Engineer: The target is a bacterial response regulator with a CheY-like receiver domain and an HTH DNA-binding domain, possibly shown only in part: MDAWHLIWHDLQNWLHRKRLFAMDLEAYRALHLVAERQQRSPGEVASQLFEQAAQEQDAQAWTLRCWEHLSPRQKQITAHICRGDSNRQMALQLNISQTTVKSHVEIILRKFGVGNRVALRVLLSPWDLSAYL

The starting nanobody, numbered sequentially, is: QVQLVETGGGLVQPGGSLRLSCTASGFTRRINVMTWYRQAPGKQRELVAVIVAANGRSNYTDSVRGRFTISRDNTKNMVYLQMNSLKPEDTAVYYCNVNGNTSWGQGTQVTVSS

The two are predicted to dock like this:
């Protein structure tokens, strides 16, 4: 690549620091309403919304992988935690000891990277786990 | 090594407001949840509020529901606790936590007294 091609590429990169795409008119109008309300440019709002959506999708994918690595019994116990059941209630319904429930709960919390049952319930609140009850 | 720094505590009269901040650094893993705890003298550390980093879903212990608001700024790895309508019972050292990490910061003292 000769010197003129290198200069041309540098100029193009400098001039085109942004990328362009088309969007539907309804999405365009919605973006501008949000930008006006926030007193920000539409480009800043769009970039923020896409970054936030990508982060949420990555977190959801990771959470699903954590779920997939649970044993069948641990999936049942996770569903009971999300319903708000105590260790005693789980032990009775699953016909196992409270000590066994406690051990599984500790493993489940560690696998999801949370410190307590409330955090797990909030993390999984969008999920319908009724099939595991 | 995870480092947590709590700020924003202070002395306030009943009915007053404070905003706590927590800066978290040194993470090697994804931040999933951020949590505020508090510990009053002679008592065990108790949960106050939880927020999911990715989508902002949150929950609160009953004694603060409606008065406290947890929020986060993922770009700065910060979590906040807006405390309104403060009561003497809210007097405690407040700690933040990330992902149930076993390391704790020094906390920030909140004192509510007339």

Where does it sit?

Analyst: On a mostly helical surface. Binder V33, L47, V50 and V52 cover a hydrophobic patch formed by target V114, V118, A119, V122 and L123. Binder N32 rests on target W62, and binder R30 on target D58. Binder N32, Y37 and R57 hydrogen-bond to the target's F112 backbone, N116 and S125, respectively. All structures and outcomes here are model predictions, not experimental results.

Engineer: Would the binder mutations R29Y and S58T make predicted binding worse or better?

Analyst: Far worse. Originally, R29 has no steady contact and S58 only grazes target V122. The variant has no reliable pose, and those sparse contacts don't explain why.

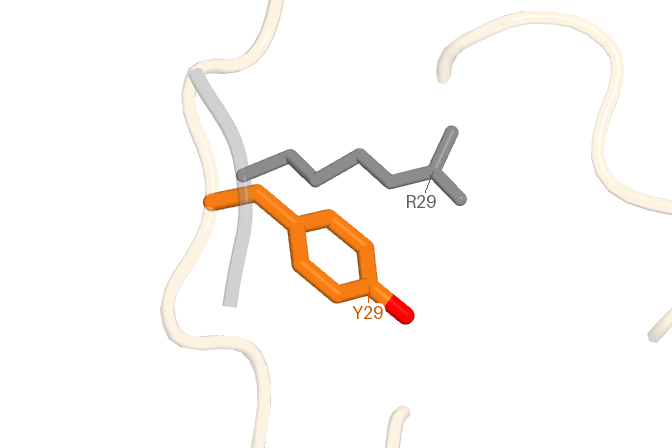
R29Y overlaid on the earlier pose, with no target residue close enough to draw; close-ups show old side chains in gray, new ones in orange and target residues in blue. Dashes in these pictures mark polar contacts in a single prediction; the text goes by what most predictions agree on, which may be fewer bonds.

Engineer: Is modelled complex formation favoured or disfavoured by S58T with N101D?

Analyst: Strongly disfavoured, with no dependable placement. N101, in CDR3, has no steady contact to lose. Both steps share threonine at 58, which casts suspicion on it without isolating it.

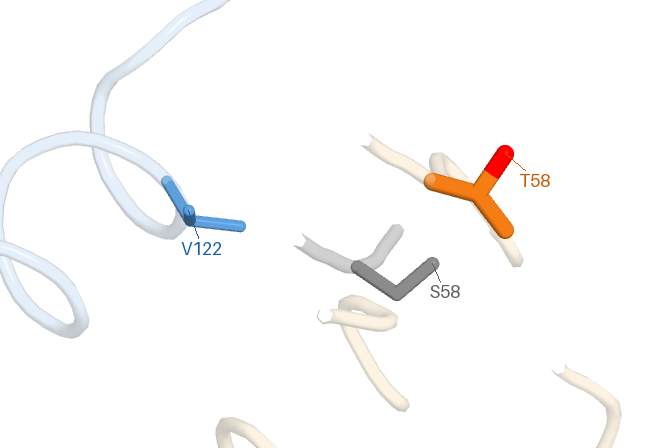
S58T beside target V122.

Engineer: Is V52A, A53T, N55S and T102S a predicted improvement over the running best?

Analyst: No, it's on par. Alanine at 52 loses target L123 and only brushes V122, but binder V50 picks up V122 and binder R30 gains target W62, perhaps compensating. Position 55 still skims target E56, while 53 and 102 have no steady contacts.

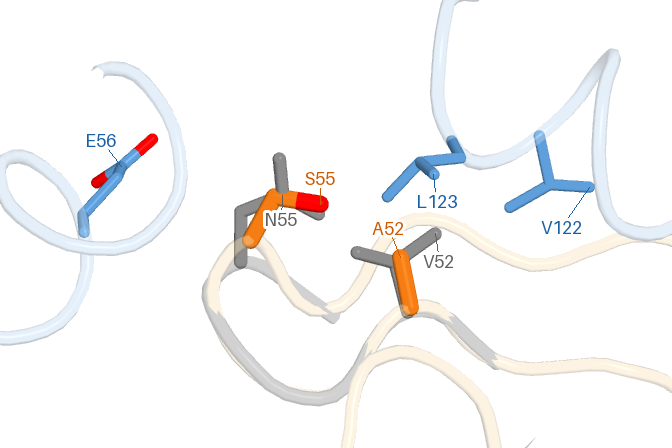
V52A and N55S with target E56, V122 and L123.

Engineer: Do V52F and R57M strengthen the predicted hold?

Analyst: No, it gets much weaker, and the pose becomes uncertain. Phenylalanine may be too bulky where valine meets target V122 and L123. Methionine lacks the polar tip of R57, which bonds to target S125 while lying against P126. Either could matter.

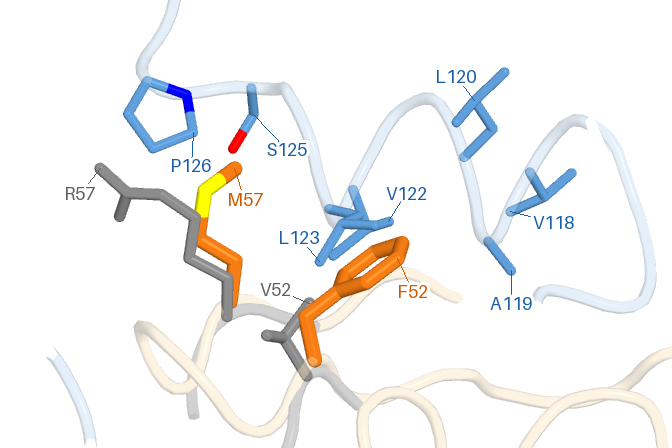
V52F and R57M overlaid on the earlier pose, with target V118, A119, V122, L123, S125 and P126.

Engineer: Is expected binding diminished with V52A and S58T?

Analyst: Yes, diminished. A52 keeps target V122 but loses L123, and T58 grazes V122 as serine does. New packing by binder V50 on target V122 and binder N59 on target V118 is apparently insufficient. Since V52A is tolerated in other company, threonine is again suspect.

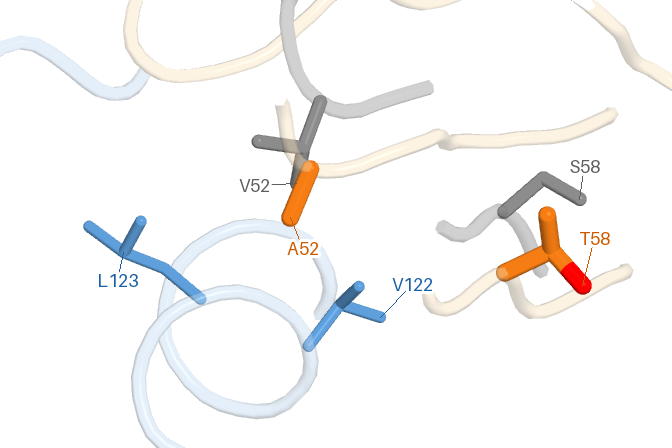
V52A and S58T with target V122 and L123.

Engineer: Do A54I and N99T improve predicted binding?

Analyst: No, they make it far worse. Binder A54 lightly touches target Q55, E56 and A59, and binder N99 skirts the target's G113–G115 loop. Branched side chains might fit these edges poorly, but no reliable pose emerges to show it.

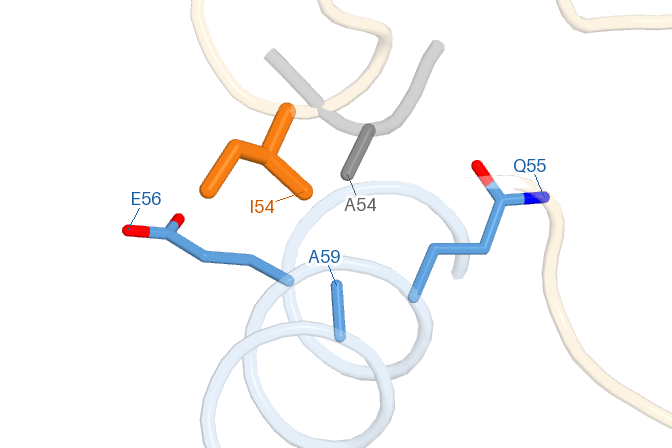
A54I near target Q55, E56 and A59.

Engineer: Would N32D, V52N, S58N and N99H leave modelled binding worse or better?

Analyst: Much worse, without a convincing pose. Aspartate lacks the side-chain hydrogen-bond donor that N32 may offer the target's F112 backbone, and asparagine at 52 is polar where the target is greasy. Positions 58 and 99 start with only light contacts. Blame can't be assigned among them.

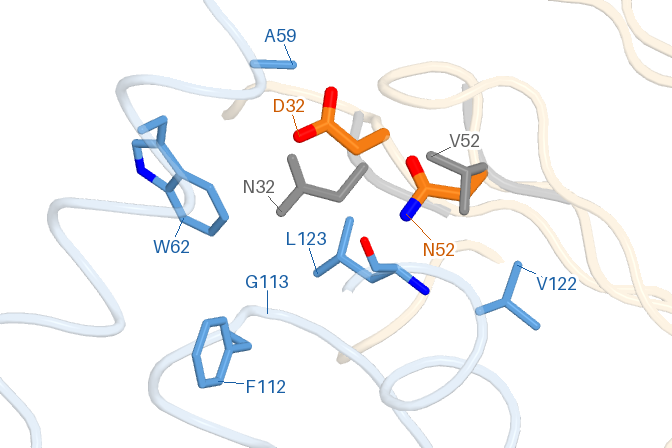
N32D and V52N overlaid on the earlier pose, with target W62, F112, V122 and L123.

Engineer: Do the predictions favour complex formation with V52S, N55E, R57E and N59H?

Analyst: It's heavily disfavoured, and placement is uncertain. Serine offers little to target V122 and L123, R57E reverses the charge by target S125 and P126, and N55E could be repelled by target E56. Histidine replaces a residue that only brushes target V118 and V122.

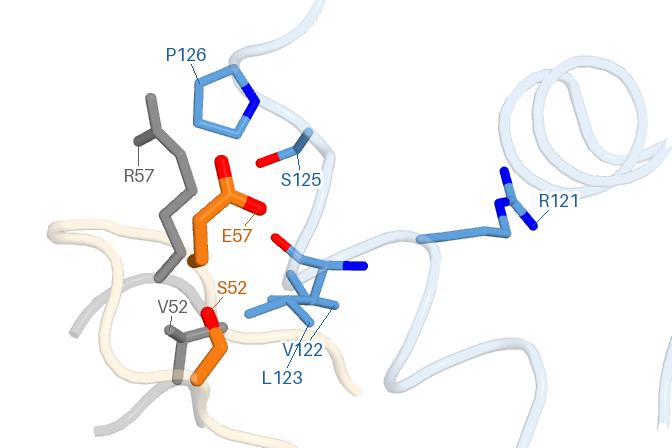
V52S and R57E overlaid on the earlier pose, with target R121, V122, L123, S125 and P126.

Engineer: Is A54M with S58T a computed improvement over the running best?

Analyst: No, it's a step backward, with no trustworthy pose. Both larger replacements for binder A54 accompany losses, suggesting limited room by target Q55, E56 and A59, although T58, near target V122, confounds this one.

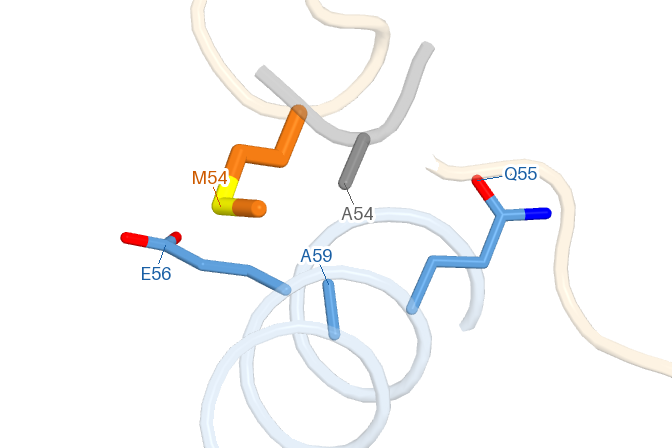
A54M near target Q55, E56 and A59.

Engineer: Do V52I and N59D strengthen predicted binding?

Analyst: Yes, and this becomes the running best. Isoleucine keeps target V122 and L123 with a slightly larger hydrophobic side chain. Position 59 goes from brushing target V118 to packing against it, though binder N32 loses its bond to target F112. The credit can't be divided.

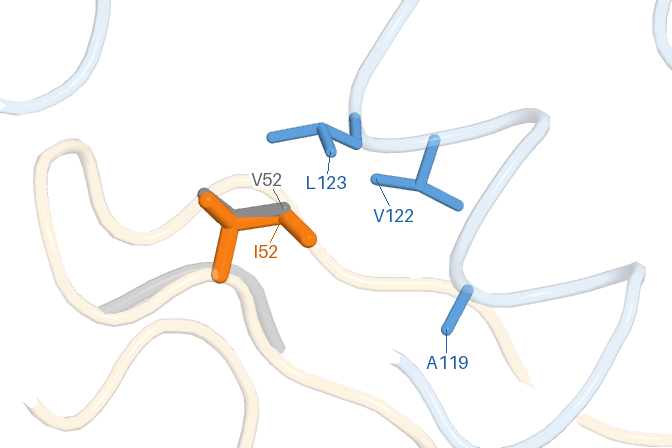
V52I with target A119, V122 and L123.

Engineer: Is modelled binding diminished with R30Y and D59N?

Analyst: Yes, sharply, and the pose is no longer reliable. Tyrosine removes a positive charge beside target D58, while asparagine undoes the aspartate resting on target V118. Either charge may be valuable.

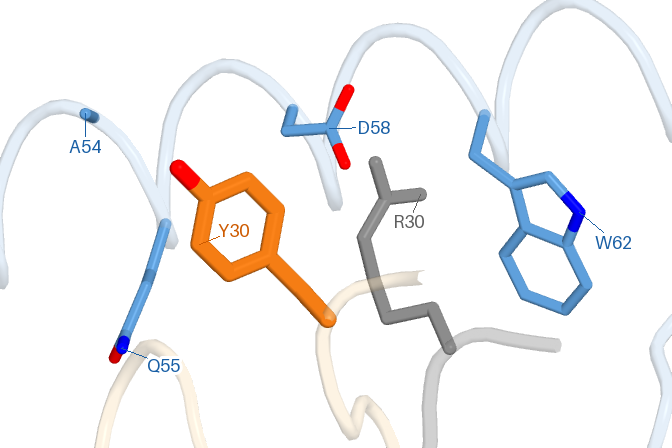
R30Y with target Q55, D58 and W62.

Engineer: Do R29S and I52V improve expected binding?

Analyst: Yes, and both carry forward. Binder R29 grazes target W62 in the preceding design, whereas serine has no steady contact. Valine retains target V122 and L123, so isoleucine isn't essential. Binder N55 gains packing on target E56, and binder L47 loses it on target N116. These shifts don't clearly explain the gain.

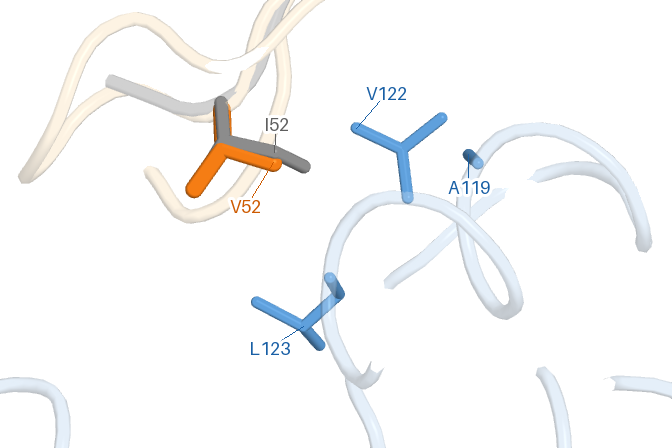
I52V with target A119, V122 and L123.

Engineer: Would R30L and R57Q make predicted binding worse or better?

Analyst: Far worse, with no settled pose. In the running best, R30 lies against target W62 and R57 against target P126. Arginine's length and charge may suit these spots, since every variant replacing either one fares badly, though always alongside other mutations.

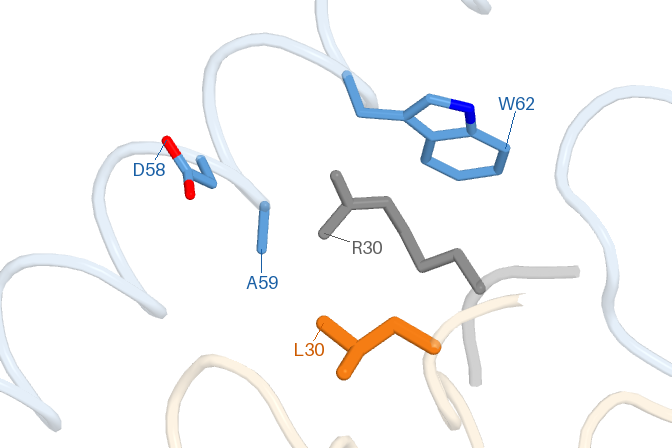
R30L overlaid on the earlier pose, with target D58, A59 and W62.

Engineer: Is computed complex formation favoured by V33A, V52I, S58N and T102E?

Analyst: Favoured, making this the running best. A33 keeps target V114 but releases A119. I52 holds target V122 and L123, N58 still grazes V122, and E102 has no steady contact. Binder T35 gains a hydrogen bond to target N116, binder L47 packs there too, and binder V50 reaches target V118. Meanwhile, binder N32 and N55 stop packing on target W62 and E56, respectively. The smaller alanine may let the binder reseat, but no mutation is isolated.

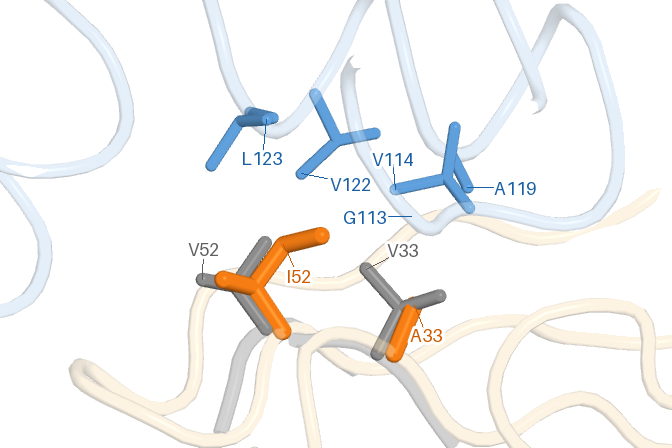
V33A and V52I with target G113, V114, A119, V122 and L123.

Engineer: Is A33V, I52V, N58T and D59N a predicted improvement over the running best?

Analyst: No, it's a long step backward, without a reliable pose. Binder D59 forms a salt bridge with target R121 in the running best, which neutral asparagine cannot. Threonine also returns at 58, and valines change the fit against target V114, V122 and L123. Both valines occur in an earlier running best, so 58 and 59 seem likelier causes.

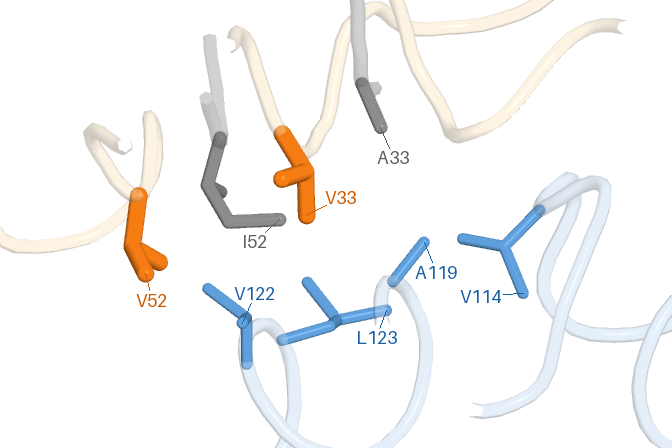
A33V and I52V with target V114, A119, V122 and L123.

Engineer: Which design comes out best overall?

Analyst: The one carrying R29S, V33A, V52I, S58N, N59D and T102E, predicted to bind far better than the start, with a confidently modelled interface: QVQLVETGGGLVQPGGSLRLSCTASGFTSRINAMTWYRQAPGKQRELVAVIIAANGRNDYTDSVRGRFTISRDNTKNMVYLQMNSLKPEDTAVYYCNVNGNESWGQGTQVTVSS

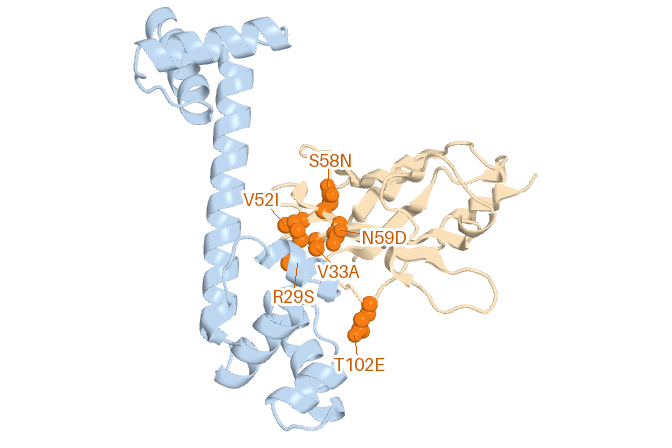
The whole final complex, with the target pale blue, the binder pale orange and side chains that differ from the start as orange spheres.

Engineer: What does this target want from a binder?

Analyst: The predictions favour aliphatic side chains over its hydrophobic patch: binder A33 on target V114, L47 and V50 around target V118 and A119, and isoleucine or valine at 52 on target V122 and L123.

Around that patch, they favour complementary charges and hydrogen bonds. Binder D59 pairs with target R121. Binder R30 pairs with target D58 and lies on W62, despite the nearby like charge of target R65. Binder T35 and Y37 bond to target N116, binder N32 and N99 meet target G113, and binder R57 rests on target P126.

They argue against aromatic or polar residues at binder 52, larger ones at 54, threonine at 58, and replacing R30, R57 or D59. Every step combines mutations, so each preference remains an inference.